The target is an odorant-binding protein from Agrilus.

Target sequence: MNATILFLVVLYLFSTNADPGKSNTIEVREWENNLIKDELSCINSTGVSLNVIERTKVTLELPEDDPKYKEYLKCFYTKRGYQNDSGEVLYDNIKIMIHQFTNATEATRIIDLCKETKGTTPEENAFVAQKCLLNLFHPKTEEEEKTQE

Starting minibinder sequence: MSRMSAEEMIRILRELLAMLRRTGRGAEEWIRRIERIIRELEEMEEEDEEILEEAERQIFITLIMYGLG

The predicted pose of the binder on its target:
């Protein structure tokens, strides 16, 4: 099969896959598969430790001294459309994602407080964006709560 | 700002839980935390502000850490 025929088959499949009435399960699985592919691609290209990613998600302690985590985050946000090729974080796209799960208008509004948070590189931009967003919704650390209780 | 109802929070947390179970590598502790919050919301006979605030924080932190990445 030559490349011209393969190209037309791919275009045809895109056209027929624009019908969302068939199955939400198929679209959900494709979204999840793309999430996994983008994560694995960025892990492989940056060399970030999987243990660092997993520990960060469990503890919410962002690894400030790990440049590969910051490279991973920039890679992932870029693939997801939350960061452009200039390294700018696209907070309006982050709001669109959040609105797929909740209509909490006030929570979306406070995300705008992070728009002026910038680093010196695209990798730092991604990291400080995650840090700012996390602090909006987790203002007290678990360590502070444990020691004060 | 209008606070989400407990029923709305449970619905959202269940959607996030299903996502984490399918896609979240190493998310076992996160899954247990969400399961606990759902039980607290379901067992609440009257509104408990600490439970509602914990549930709201968990929703947004999960979206930030897993839904963005």
């Amino acid at each position: 099969m030559n490349a011209t025929i393969l190209f037309l088959v791919v275009l045809y499949l895109f056209s027929t896959n624009a019908d969302p009435g068939k199955s939400n399960t198929i679209e959900v699985r494709e979204w999840e598969n793309n999430l996994i592919k983008d994560e694995l691609s960025c892990i492989n290209s940056t060399g970030v430790s999987l243990n660092v990613i997993e520990r960060t998600k469990v503890t919410l302690e962002l690894p400030e001294d790990d440049p590969k985590y910051k490279e991973y985050l920039k890679c992932f946000y870029t693939k997801r459309g939350y960061q452009n090729d200039s390294g700018e974080v696209l907070y309006d796209n982050i709001k669109i994602m959040i609105h797929q799960f909740t209509n909490a208008t006030e929570a979306t509004r406070i995300i705008d407080l992070c728009k002026e948070t910038k680093g010196t590189t695209p990798e730092e931009n991604a990291f400080v964006a995650q840090k700012c967003l996390l602090n909006l919704f987790h203002p007290k650390t678990e360590e502070e709560e444990k020691t004060q209780e | 700002m209008s606070r989400m109802s407990a029923e709305e929070m449970i619905r959202i947390l269940r959607e996030l839980l299903a996502m984490l179970r399918r896609t979240g590598r190493g998310a076992e502790e996160w899954i247990r935390r969400i399961e606990r919050i759902i039980r607290e919301l379901e067992e609440m006979e009257e509104e408990d502000e600490e439970i509602l605030e914990e549930a709201e924080r968990q929703i947004f932190i999960t979206l930030i850490m897993y839904g963005l990445g």

Every structure and outcome here is a computer prediction, with nothing measured at the bench.

Does the R25Y variant gain or lose affinity compared with the starting design? Neither; predicted affinity is conserved. The binder's loop residue Arg25 forms a salt bridge with target Glu39 and rests against Leu50, whereas tyrosine only grazes Leu50 and Glu54. The bridge seems dispensable here, and the starting design remains the current lead.

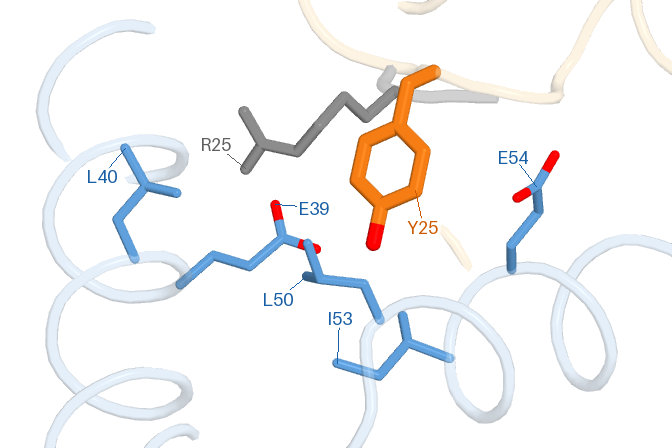
R25Y near target Glu39, Leu50 and Glu54, with the old side chain gray, the new one orange and target residues blue. Dashes in these pictures mark polar contacts in a single prediction; some don't hold up in repeat predictions, and the text doesn't count them.

Is Y66F better, worse or the same for binding? The same, by prediction, so the swap is not kept. Either ring at this spot in the binder's third helix lies against target Lys57, suggesting that the tyrosine hydroxyl adds little.

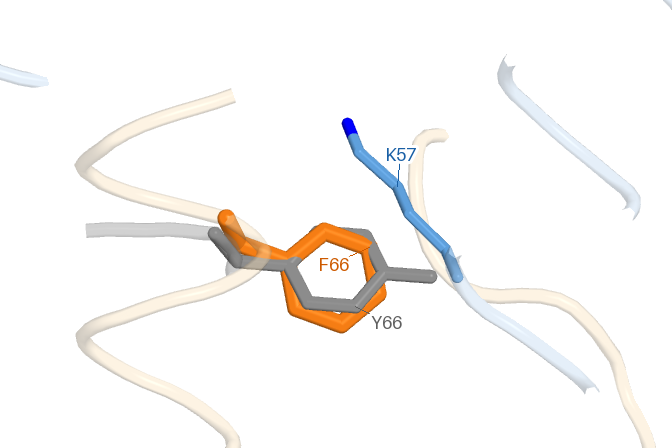
Y66F beside target Lys57.

Is the variant with M4Q and E29N worse at binding than the current lead? No, they are modelled as comparable, and the lead stays. Binder Gln4 hydrogen-bonds to target Thr102, which methionine only brushed, and meets Ala104. In the second helix, binder Asn29 gives up glutamate's contact with target Val58. The changes may cancel, or both may matter little.

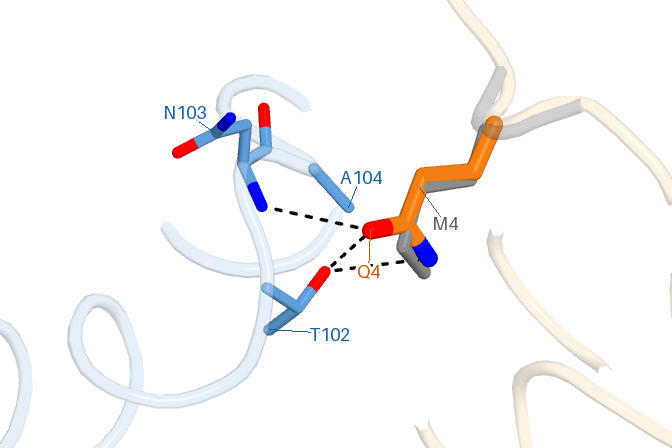
M4Q near target Thr102 and Ala104, with the old binder overlaid on the new pose.

Should F60W with L63S count as a gain-of-binding variant? No, predicted binding falls sharply. In the third helix, binder Trp60 keeps target Ala107 and Phe137, trades Thr102 for Ile98 and Ile110, and hydrogen-bonds to the Leu133 backbone. Binder Leu63 covered target Met97, Ile98 and Phe101, but serine reaches only Phe101. Either the lost hydrophobic cover or the bulkier ring could be responsible.

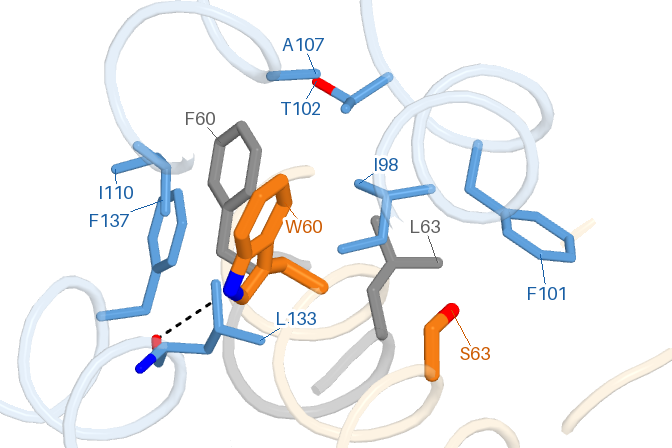
F60W and L63S among target Ile98, Phe101, Ala107 and Phe137.

Does M65G damage binding? It does; predicted binding suffers. Binder Met65 stretches across target Lys57, Leu60 and Gln130, while glycine hardly reaches the surface. Removing the side chain probably leaves a gap and may also loosen the third helix.

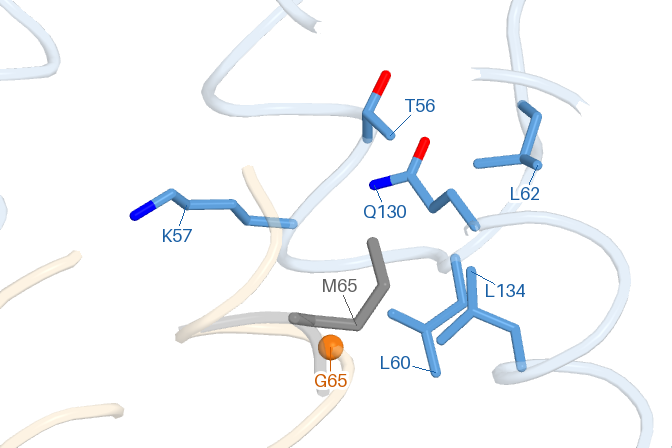
M65G facing target Lys57, Leu60 and Gln130.

Does pairing F60P with L68H gain or lose affinity? It loses a great deal of predicted affinity. Binder Pro60 retains target Phe137 but drops Thr102 and Ala107. Binder Leu68 nestled among target Tyr77, Tyr82, Ile94 and Met97, of which the more polar histidine keeps only Tyr82. Both swaps thin the packing, and proline may distort the helix too.

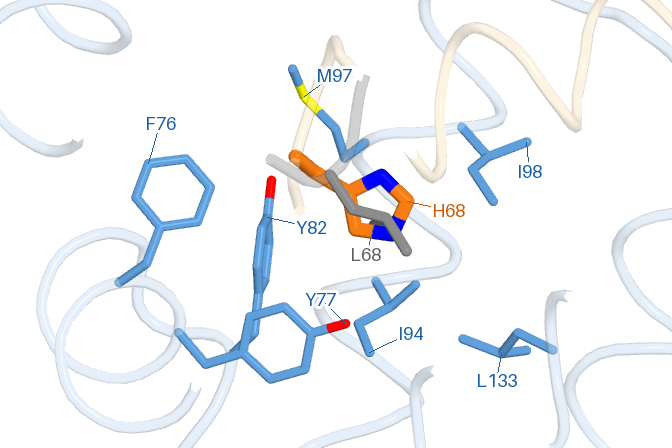
L68H near target Tyr77, Tyr82, Ile94 and Met97.

Is L63K with M65E better, worse or the same as the current lead? Far worse, in the prediction. The binder cannot be placed reliably, so its new contacts are unknown. Both swaps put charge where hydrophobic side chains met the target, and burying it would likely be costly.

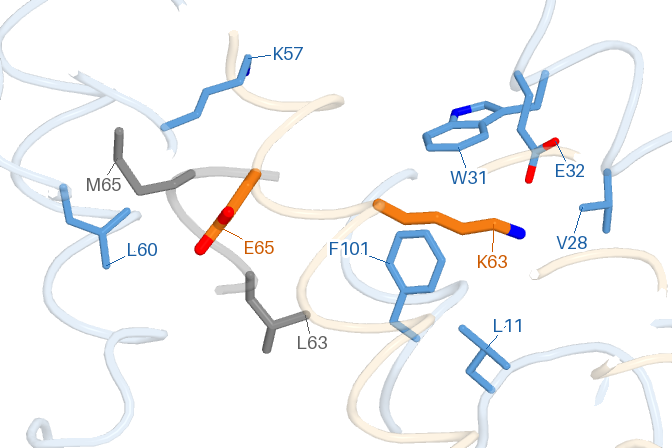
L63K and M65E with target Lys57, Leu60 and Phe101.

Is the variant with E40K and L68I a worse binder? No, it is predicted to be better, and it becomes the current lead. Binder position 40, in the second helix, has no stable target contact before or after. Binder Ile68 keeps only Met97 from leucine's set of target neighbours. The contacts don't explain the gain, and neither swap can take sole credit.

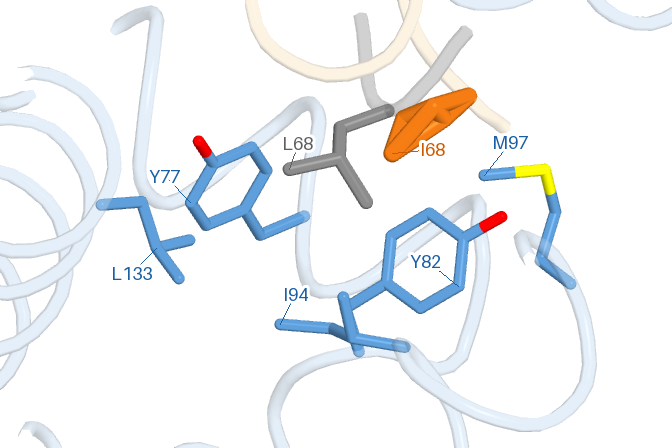
L68I near target Tyr77, Tyr82, Ile94 and Met97.

Should I12L with I68L be considered a gain of binding? No, it loses binding in the model. In the first helix, binder Leu12 holds target Phe101 but lets go of Thr102, while binder position 68 touches target Met97 either way. A preference for isoleucine at 68 would fit the previous variant, but the swap at 12 could also explain this loss.

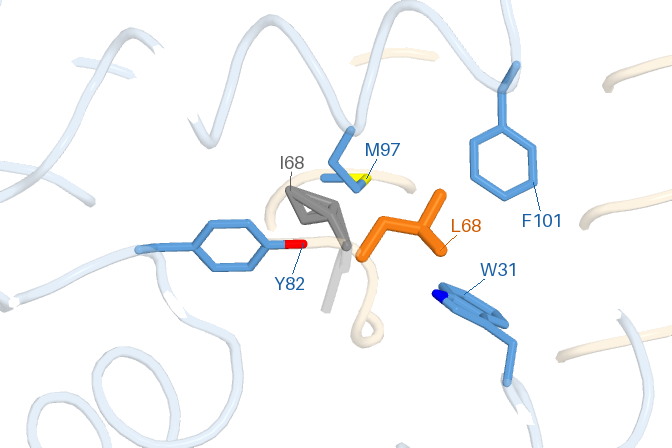
I68L near target Trp31, Met97 and Phe101.

Does G67V damage binding? It doesn't; predicted binding improves, and the swap joins the current lead. Binder Gly67 only skimmed target Trp31, Leu35 and Arg80. Valine settles against target Trp31, Met97 and Phe101, plausibly filling a hydrophobic space near the end of the third helix. Binder Glu15 also picks up contact with target Phe101.

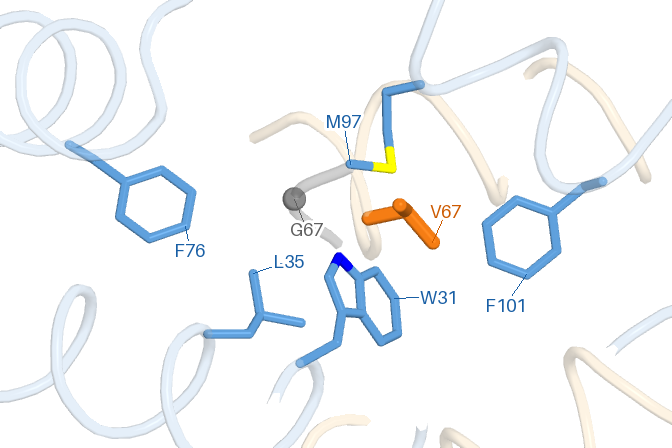
G67V among target Trp31, Met97 and Phe101.

Do R25F and E56R together gain or lose affinity? They lose predicted affinity. Binder Phe25 leans on target Glu39 without arginine's salt bridge. Binder Arg56, at a previously unengaged third-helix position, pairs with target Glu106 but sits near the like-charged Arg109. Binder Met4, Ile12 and Glu15 also shed contacts, so the cause is hard to pin down.

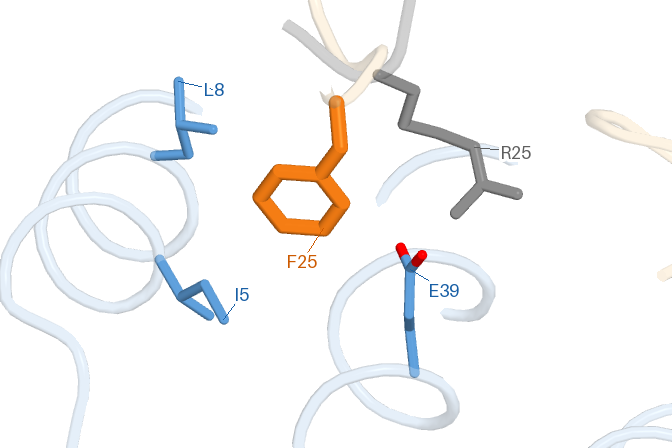
R25F near target Glu39, with the old binder overlaid on the new pose.

Is E56T with G69T better, worse or the same? Much worse, as computed, with no dependable bound arrangement. Binder Glu56 had no lasting contact, while the terminal Gly69 lay lightly against target residues including Phe76, Tyr77 and Gln130. There may be too little room there for threonine, though that swap is not tested alone.

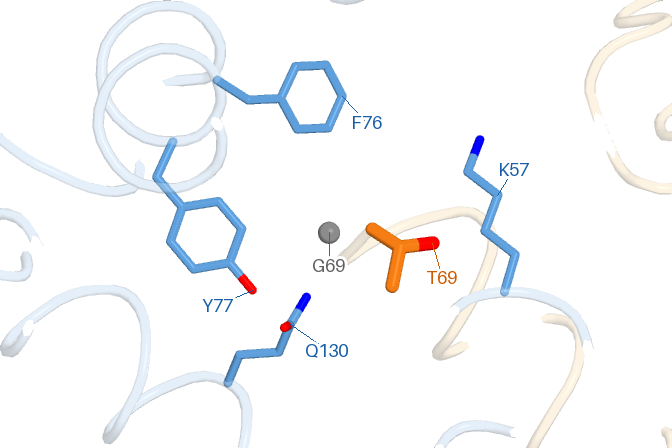
G69T with target Lys57, Phe76, Tyr77 and Gln130.

Is R3S worse at binding than the current lead? No, the predictions are comparable, and the lead keeps its arginine. Neither side chain engages the target steadily from the binder's opening loop, which likely explains the indifference.

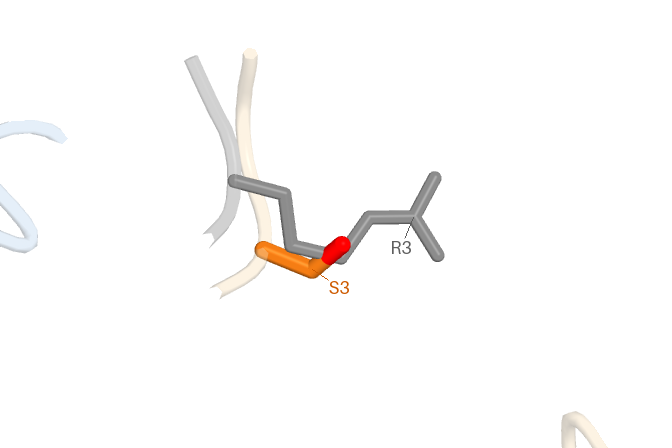
R3S, with no target residue close enough to draw.

Should Y66P with V67S count as a gain of binding? No, modelled binding drops steeply, and the binder shifts position. Binder Pro66 keeps target Lys57 and adds Ile53, Tyr72 and Phe76. Binder Ser67 exchanges valine's hydrophobic partners for hydrogen bonds to target Glu39, Lys57 and Arg80. Those bonds apparently cannot make up for lost packing, a helix strained by proline, or both.

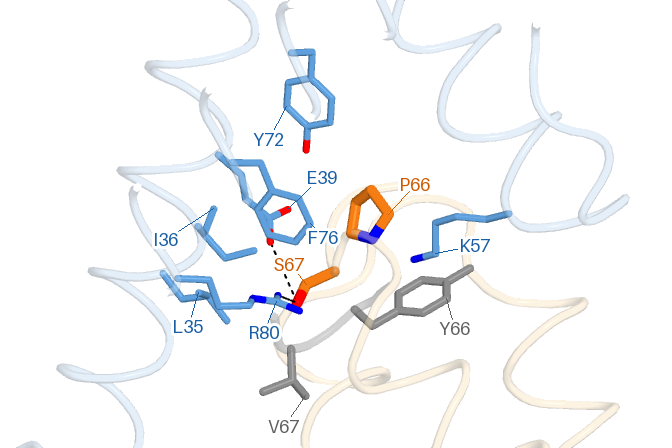
Y66P and V67S near target Glu39, Lys57 and Arg80, with the old binder overlaid on the new pose.

Does R25D with L63E damage binding? It does; predicted binding suffers badly, and no trustworthy placement emerges. Binder Asp25 might repel target Glu39, arginine's former partner, while binder Glu63 would bring charge to the nonpolar target residues Ile98 and Phe101.

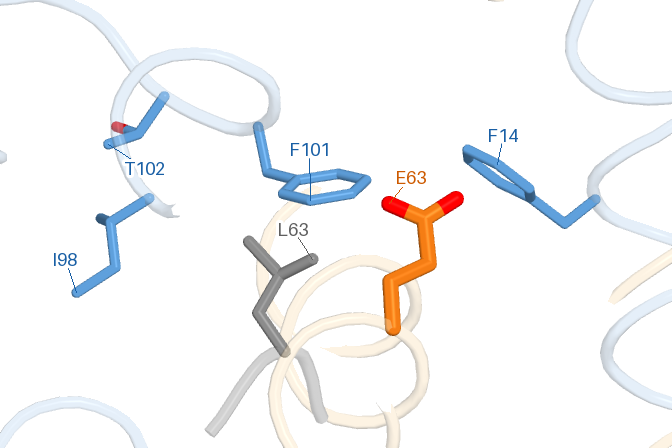
L63E with target Ile98, Phe101 and Thr102.

Does the variant with R22P and I61Y gain or lose affinity? It is expected to lose heavily, and its position on the target is uncertain. Binder Arg22 formed a salt bridge with target Glu32, and binder Ile61 fitted among target Leu60, Leu134, Phe137 and His138. Proline may disrupt the first helix, and tyrosine may be too large for isoleucine's niche.

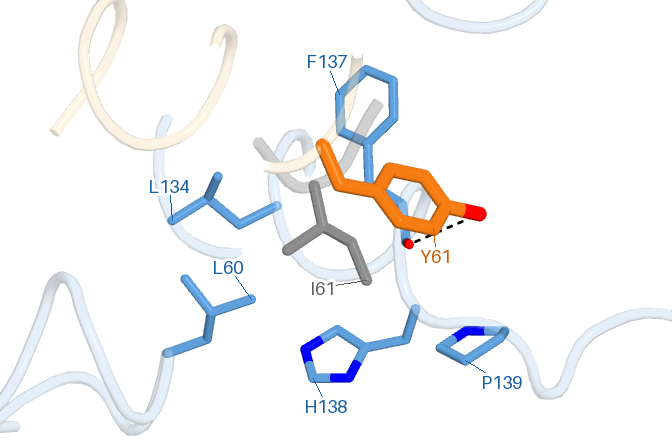
I61Y with target Leu60, Leu134, Phe137 and His138.

Is L63N better, worse or the same as the current lead? Worse, by prediction. Binder Asn63 keeps target Phe101 but loses Ile98. This swap isolates position 63, and it suggests that a polar side chain suits this greasy patch poorly even at about leucine's size.

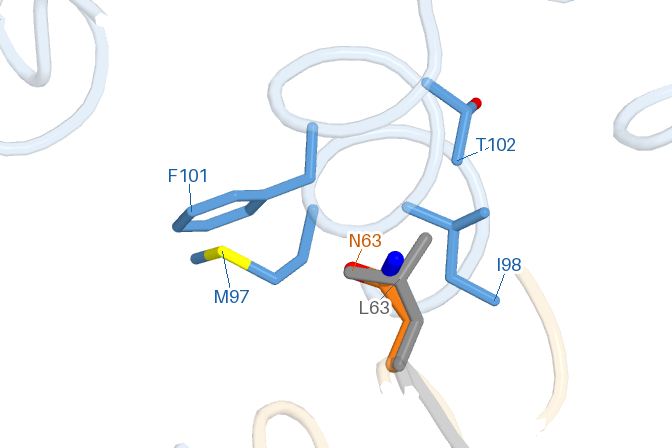
L63N beside target Ile98 and Phe101.

Is F60I a worse binder? Yes, it is modelled as worse. Binder Ile60 still meets target Ile98 and Phe137 but no longer reaches Thr102 or Ala107, and binder Met4, Ile12 and Glu15 lose contacts too. Being hydrophobic seems insufficient here without the ring's reach.

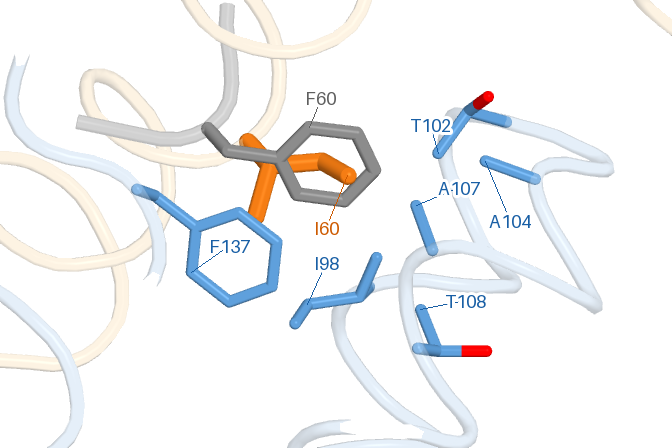
F60I among target Ile98, Thr102, Ala107 and Phe137.

Should A18I with L63Y be considered a gain-of-binding variant? No, it shows a large predicted loss. Binder position 18, in the first helix, has no steady contact either way. Binder Tyr63 touches target Phe101 but misses Ile98, hinting at a poor fit, although A18I may contribute.

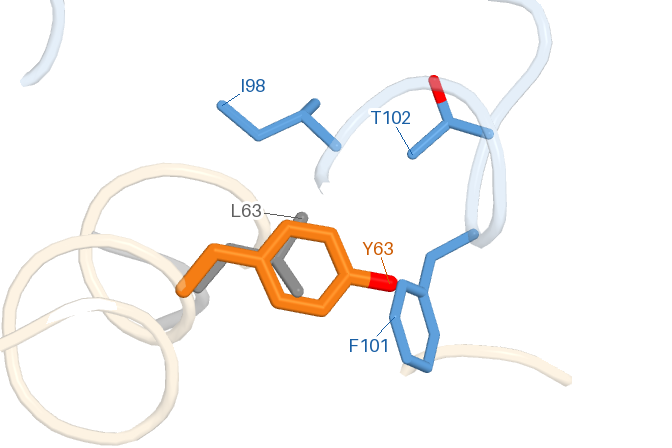
L63Y beside target Ile98, Phe101 and Thr102.

The best design overall carries E40K, G67V and L68I, and is predicted to bind far better than the start.

Final sequence: MSRMSAEEMIRILRELLAMLRRTGRGAEEWIRRIERIIRKLEEMEEEDEEILEEAERQIFITLIMYVIG

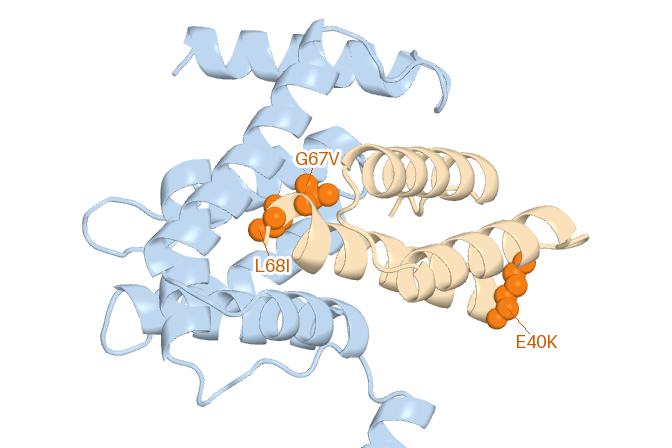
The final complex, with the target pale blue, the binder pale orange and side chains that differ from the start as orange spheres.

The predictions favor a binder whose third helix presents a closely fitted hydrophobic face. That means phenylalanine at 60 against target Ala107 and Phe137, isoleucines at 61 and 64 around the same Phe137, leucine at 63 over target Ile98 and Phe101, and methionine at 65 along target Lys57 and Leu60. Valine at 67, against target Trp31, Met97 and Phe101, is the one gain traced to a single swap. Isoleucine at 68 is favored together with E40K, and either tyrosine or phenylalanine serves at 66.

The binder's first helix adds support, with Ile12 and Leu16 on target Phe101 and binder Arg22 paired with target Glu32, while loop positions 3, 4 and 25 tolerate some change. The predictions disfavor polar side chains at 63 and smaller ones at 60 or 65. Paired swaps also caution, less conclusively, against charge on the hydrophobic face, proline in the helices, and extra bulk at 60, 61, 63 or 69.